Substitutions in a nanobody directed at an ArsR-type protein

The target is an HTH ArsR-type domain-containing protein from Candidatus Woesebacteria bacterium.

Target sequence: MEDFSLRAFSSLPRLKLMICLGRGEKSVSELIEVCNLSQSAVSQHLRKLKLWNLVESHKEGRIVFYKLKNKKAAELSRKILDFLKK

Starting nanobody, numbered sequentially along the chain: QVQLQESGGGLVQAGGSLRLSCAASGSITRKFSMTWYRQAPGKQREWVATMLKSGGKLYASSVEGRFTLSRDNAKNTVYLQMNSLKPEDTAVYYCNLLQYLEDYWGQGTQVTVSS

Structure prediction before any mutation:
Amino acid sequence: MEDFSLRAFSSLPRLKLMICLGRGEKSVSELIEVCNLSQSAVSQHLRKLKLWNLVESHKEGRIVFYKLKNKKAAELSRKILDFLKK
Amino acid sequence: QVQLQESGGGLVQAGGSLRLSCAASGSITRKFSMTWYRQAPGKQREWVATMLKSGGKLYASSVEGRFTLSRDNAKNTVYLQMNSLKPEDTAVYYCNLLQYLEDYWGQGTQVTVSS
């Protein structure tokens, strides 16, 4: 297991993003709204998640959509947040 | 829990118009994000448009300029006005409540565009 993939689960914003993506792909604008995160936080952490091979992206016109490569990341993220009472 | 009901589908000639409605009921806030998807027979479900709770509107490139979203917050309803319809728009249209932890879908409404 690569150390970088484990880092994804050590950040509250990234846990939230992975949970939000568990229900299907979303654009940056949708993630800002659903996850209640700033635009800069969403962009920064999505870039990291993509670098760590946990999400992938595709374009629809000028809109970029992100999706989880493995929906289990959302399930794990939810369990971590539940454990932390968040 | 939330229930979604689509309506407004039907048969229309190419170039015509239809207005779809997605009414939300149950344990829902008055501000919500709502997404329209469509699925033609034998094809994967495709994203059409999203009405964000902030009022922002997003459209797939295939429908931009032809489809328009609007909302009636008092009725918890999002509308999709579909103009200049093409046979390629033929599909079952679904609304989906954009939620953090919950995934709610309507049962769909059939839109058929004849040439």

All structures here are computed, so every effect on binding is a prediction rather than a measurement.

Trial 1 makes L58E, Y100G and D103E in the starting design, the first template, and predicted binding is reduced. In the template, Leu58 of CDR2 rests on target Ile63, while in CDR3 Tyr100 lies against target Ile19 and Cys20, and Asp103 against target Arg23. The variant cannot be placed reliably on the target. A charge beside a nonpolar residue and the loss of an aromatic ring are both plausible costs.

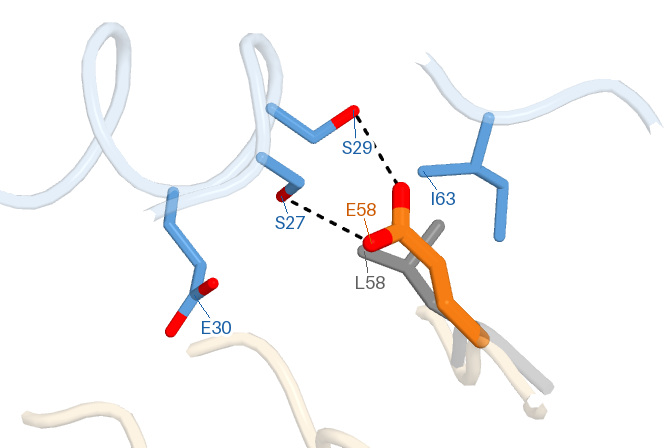
L58E is shown with target Ser27, Ser29, Glu30 and Ile63, with the old side chain gray, the new one orange and the target residues blue. Here and below, any dashes link polar atoms that lie close in one sampled model; the text follows the consensus of the predictions, so the two can differ.

Trial 2 pairs Y100R with E102W and also reduces predicted binding. Arginine brings a charge to the position facing target Ile19 and Cys20, and tryptophan replaces a CDR3 glutamate that grazes the oppositely charged target Arg23. Either could be a poorer chemical match, but no dependable complex emerges to show which.

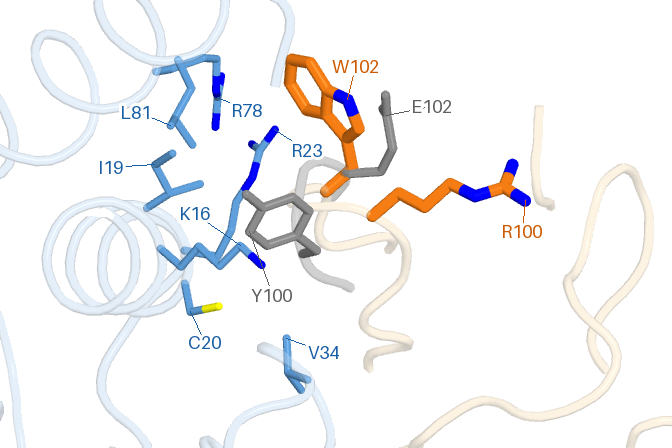
Y100R and E102W are overlaid on the template's pose near target Ile19, Cys20 and Arg23.

With S54D, Y59W and L98F in trial 3, predicted binding is reduced. Ser54 of CDR2 hydrogen bonds to target Glu33, so aspartate would set like charges together. The binder's Tyr59 only brushes target Ile63, whereas Leu98 of CDR3 fits against target Lys26, Glu30 and Val34, where a ring may be awkward. The variant's own contacts are uncertain.

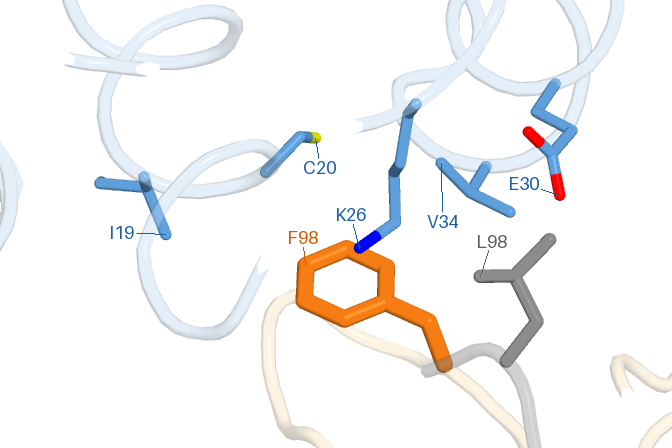
L98F is shown among target Lys26, Glu30 and Val34.

Trial 4 combines S54V, Y100L and D103Q, and predicted binding is again reduced. Valine lacks the hydroxyl that Ser54 offers target Glu33, leucine presents less surface than tyrosine to target Ile19 and Cys20, and glutamine removes a negative charge beside target Arg23. With no settled orientation for the variant, these remain possible causes.

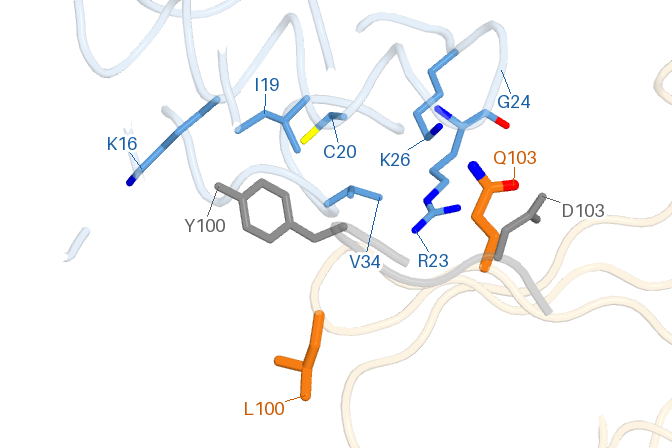
Y100L and D103Q are overlaid on the template's pose beside target Ile19, Cys20 and Arg23.

The substitutions T35S, Y59G and L98I reduce predicted binding in trial 5. The binder's Thr35, in CDR1, and Tyr59 make only glancing contact with target Glu30 and Ile63, respectively. Glycine may loosen the end of CDR2, and isoleucine, which branches nearer the backbone, may not reproduce the fit of Leu98. The modeled complex is too uncertain to decide.

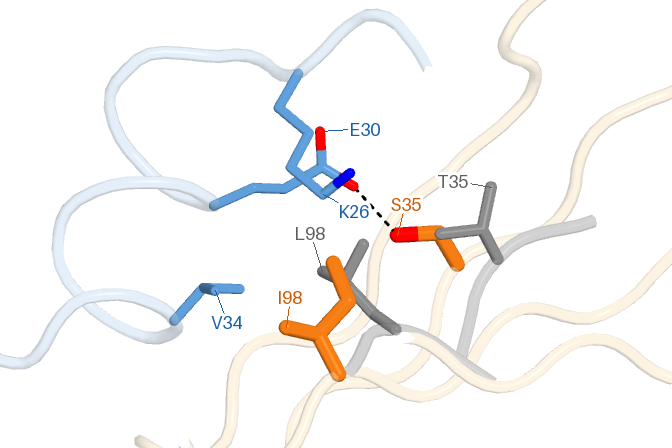
L98I and T35S appear with target Lys26, Glu30 and Val34.

Trial 6 introduces S54M, L98R and L101Y. Predicted binding is reduced, and the new contacts cannot be assigned. Methionine gives up the side-chain hydrogen bond to target Glu33, while arginine puts a long, charged group where Leu98 meets target Lys26 and Val34. Leu101 of CDR3 touches target Arg78 and makes a backbone hydrogen bond to target Arg23, an arrangement that tyrosine might disturb.

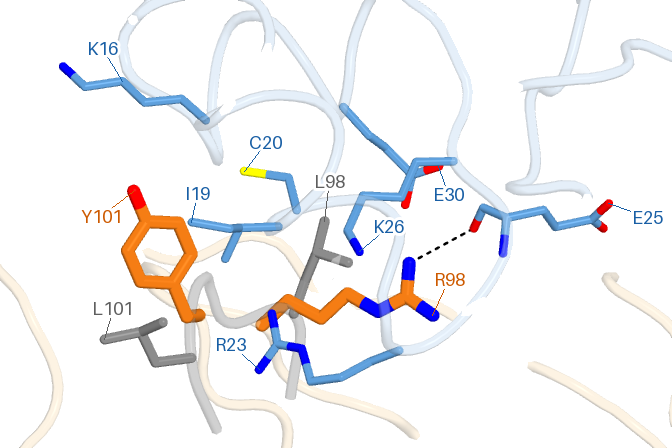
L98R and L101Y are shown near target Ile19, Arg23, Lys26 and Glu30.

In trial 7, I28V, R30S and Y100K lead to reduced predicted binding. Neither Ile28 nor Arg30 of CDR1 touches the target consistently, so suspicion falls on the charge introduced beside target Ile19 and Cys20. The variant has no reliable placement, however, and an effect on the shape of CDR1 is also possible.

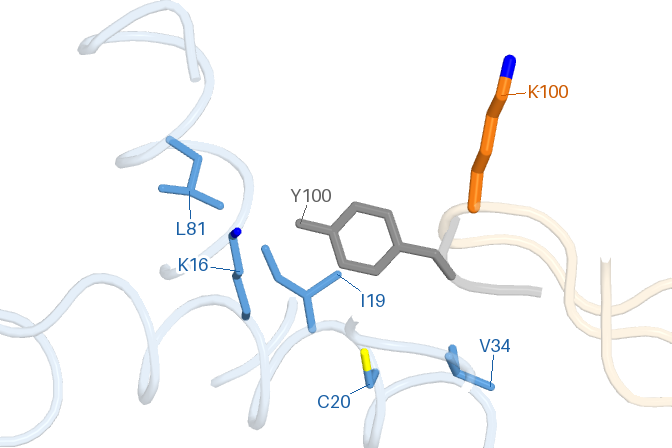
Y100K is overlaid on the template's pose with target Lys16, Ile19 and Cys20.

Trial 8 makes T35R, L58Q and L101F, and predicted binding is greatly improved. Where Thr35 hardly reaches target Glu30, Arg35 forms a salt bridge with it and hydrogen bonds to the backbone of target Glu25. Gln58 preserves the contact with target Ile63. Phe101 trades leucine's contacts with target Arg23 and Arg78 for nonpolar contact with target Ile19, and the binder's Ala60 loses touch with target Glu60. Arginine's reach and charge offer an attractive explanation, although the other substitutions may share the gain. This variant becomes the template.

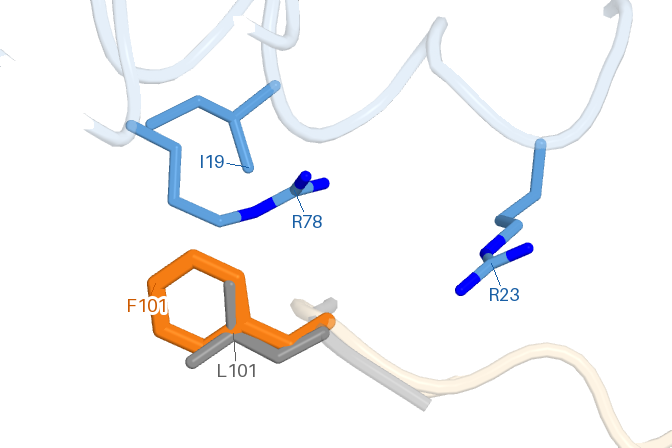
L101F is shown with target Ile19, Arg23 and Arg78.

Applied to the new template in trial 9, R35T and D103S sharply reduce predicted binding. Threonine cannot form the salt bridge to target Glu30 and is probably too short to reach the backbone of target Glu25. Serine also removes the carboxylate next to target Arg23. No clear binding arrangement remains, and either loss may contribute.

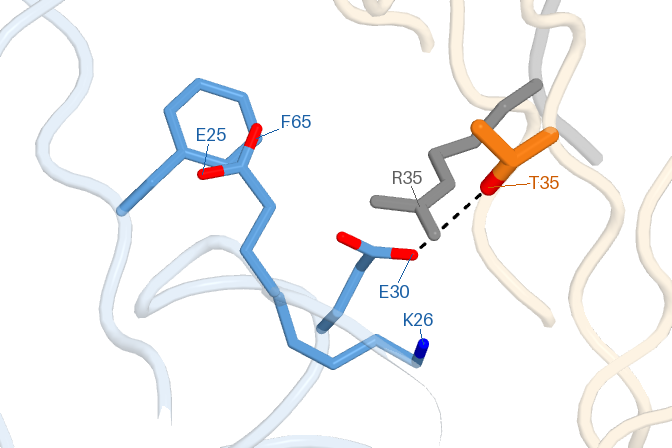
R35T appears with target Glu25, Lys26, Glu30 and Phe65.

Trial 10 couples R35T with Y100L, and predicted binding is reduced. Thr35 hydrogen bonds to target Glu30 in place of the salt bridge, and the binder's Thr50 loses its hydrogen bond to that residue. Tyr100 only skims target Val34 in this template, whereas Leu100 settles against target Lys16 and Val34 and bonds through its backbone to target Arg23. The binder's Ser61, Gln99 and Phe101 gain contacts too. These gains may explain why the penalty is smaller than in trial 9.

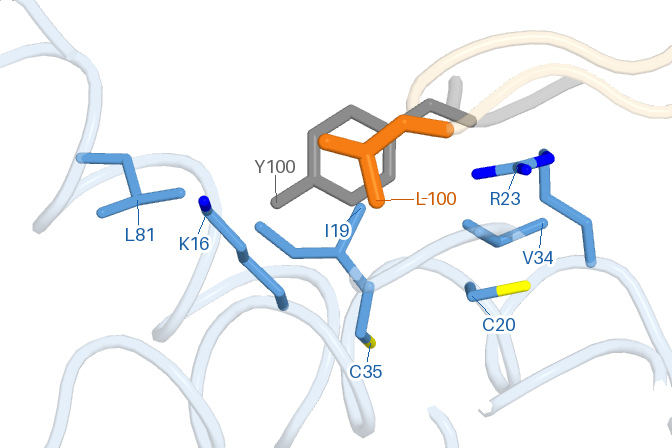
Y100L is shown beside target Lys16, Arg23 and Val34.

When trial 11 introduces R35H and L98M, predicted binding is strongly reduced. Histidine is shorter than arginine and mostly neutral, making it an unlikely stand-in at target Glu25 and Glu30. Methionine keeps binder position 98 nonpolar but changes its shape and flexibility. Where the new side chains would lie is unresolved.

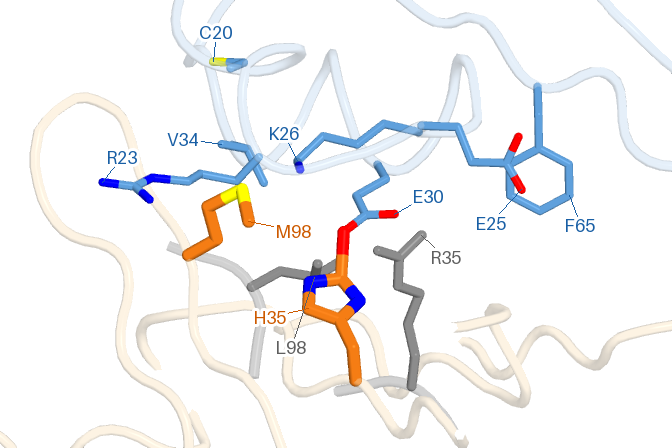
L98M and R35H appear among target Glu25, Lys26, Glu30 and Val34.

Trial 12 carries S33T, R35T and Y100G, with a large reduction in predicted binding. Ser33 of CDR1 hydrogen bonds to target Glu33, and threonine retains a hydroxyl that could do so. Losing the Arg35 salt bridge while making CDR3 more flexible seems a likelier cause, though there is no trustworthy complex to inspect.

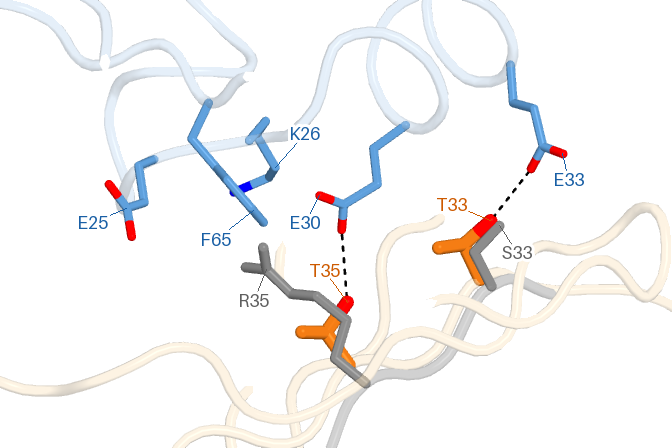
R35T and S33T are shown with target Glu25, Glu30 and Glu33.

In trial 13, Y100M and D103A improve predicted binding. In place of tyrosine's marginal contact with target Val34, Met100 lies along target Lys16, Ile19 and Cys20, perhaps because a flexible nonpolar chain can follow this helical surface. Ala103 keeps little of aspartate's contact with target Arg23, but the backbone of the binder's Phe101 gains a hydrogen bond to that arginine. Framework Ser61 also regains hydrogen bonding to target Glu60. Both substitutions pass into the template.

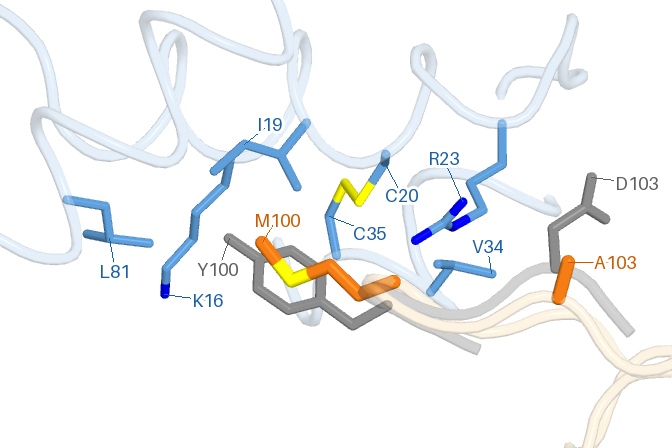
Y100M and D103A appear with target Lys16, Ile19, Cys20 and Arg23.

Trial 14 makes R35Q and M100I, and predicted binding is greatly reduced. Gln35 hydrogen bonds to target Glu30 but supplies neither the salt bridge nor the bond to target Glu25. Ile100 contacts target Val34 instead of the helix that methionine covers. A contact gained between the binder's Leu98 and target Lys26 apparently does not make up for these losses.

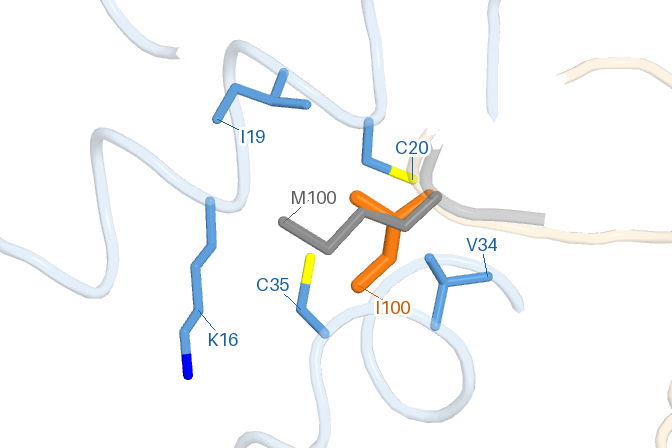
M100I is shown near target Lys16, Ile19, Cys20 and Val34.

With L52W and L98I, trial 15 shows much reduced predicted binding. Leu52 of CDR2 nestles against target Ser29, Glu30 and Glu33, and Leu98 of CDR3 against target Glu30 and Val34. Tryptophan may be too bulky here, but L98I also figures in the reduction in trial 5. The variant takes no definite position, and the effects cannot be separated.

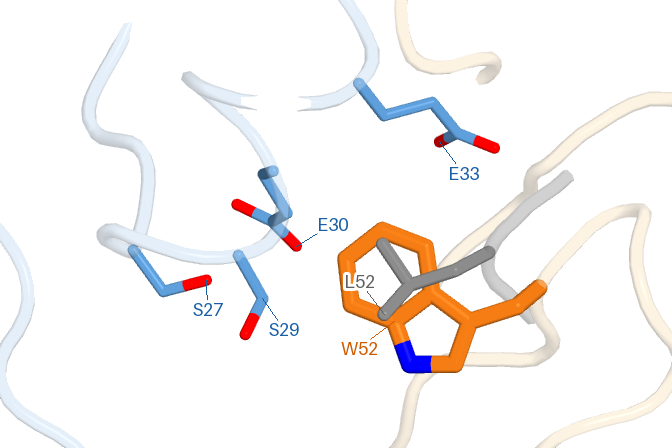
L52W appears with target Ser29, Glu30 and Glu33.

Trial 16 introduces S33I, K53G and M100Q, and predicted binding is improved. Ile33 exchanges serine's hydrogen bond to target Glu33 for close contact with target Glu30. In CDR2, Gly53 gives up lysine's side-chain contacts with target Glu33 but keeps the backbone hydrogen bond. Gln100 leaves the surface that methionine covers and merely grazes target Val34. These local changes, mostly losses, do not explain the result, and adjustments elsewhere may contribute. The binder's Arg35 lies closer against target Glu30, framework Tyr37 gains a hydrogen bond to target Glu25, and the binder's Gln58 moves its hydrogen bond from target Ser27 to Ser29, although framework Ser61 loses its bonds to target Glu60. All three substitutions are kept.

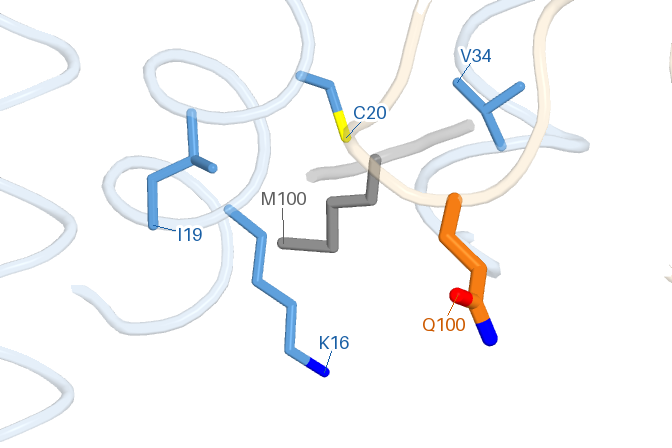
M100Q is shown with target Lys16, Ile19, Cys20 and Val34.

The trial 16 variant is the best design overall. It carries S33I, T35R, K53G, L58Q, Y100Q, L101F and D103A, and its predicted binding is greatly improved over the start, with a confidently modeled interface.

Final sequence: QVQLQESGGGLVQAGGSLRLSCAASGSITRKFIMRWYRQAPGKQREWVATMLGSGGKQYASSVEGRFTLSRDNAKNTVYLQMNSLKPEDTAVYYCNLLQQFEAYWGQGTQVTVSS

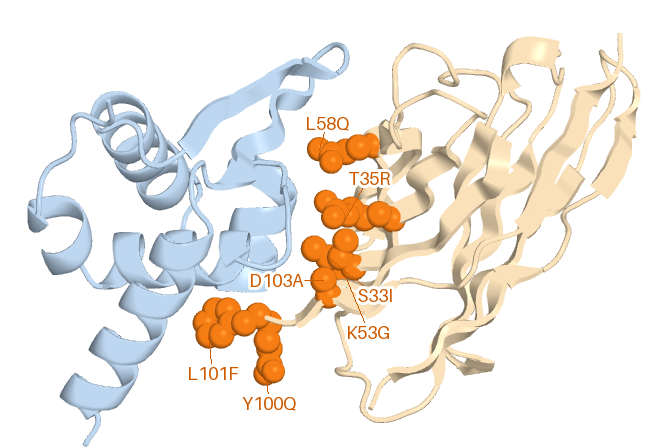
The final complex is shown with the target pale blue, the binder pale orange and the side chains that differ from the start as orange spheres.

The predictions favor a binder that engages the target's acidic residues. A long, positive side chain at binder position 35 suits target Glu30 and the backbone of Glu25. Every variant that replaces Arg35 fares worse, although none changes it alone. Hydroxyls on the binder's Tyr37, Thr50 and Ser54 serve target Glu25, Glu30 and Glu33, respectively, while the binder's Glu64 and Glu102 pair with target Arg62 and Arg23.

Around these polar contacts, the models favor aliphatic side chains at binder positions 33, 52 and 98, an aromatic Phe101 against target Ile19 and Cys20, and framework Trp47 against target Glu60, Ile63 and Phe65. Neutral glutamine suits binder position 58, position 100 accepts methionine or glutamine, and positions 53 and 103 can be small. On the evidence of combined substitutions, the predictions argue against shortening or neutralizing the binder's Arg35, replacing its Ser54 or Leu98, enlarging its Leu52, or placing glycine or a positive charge at position 100.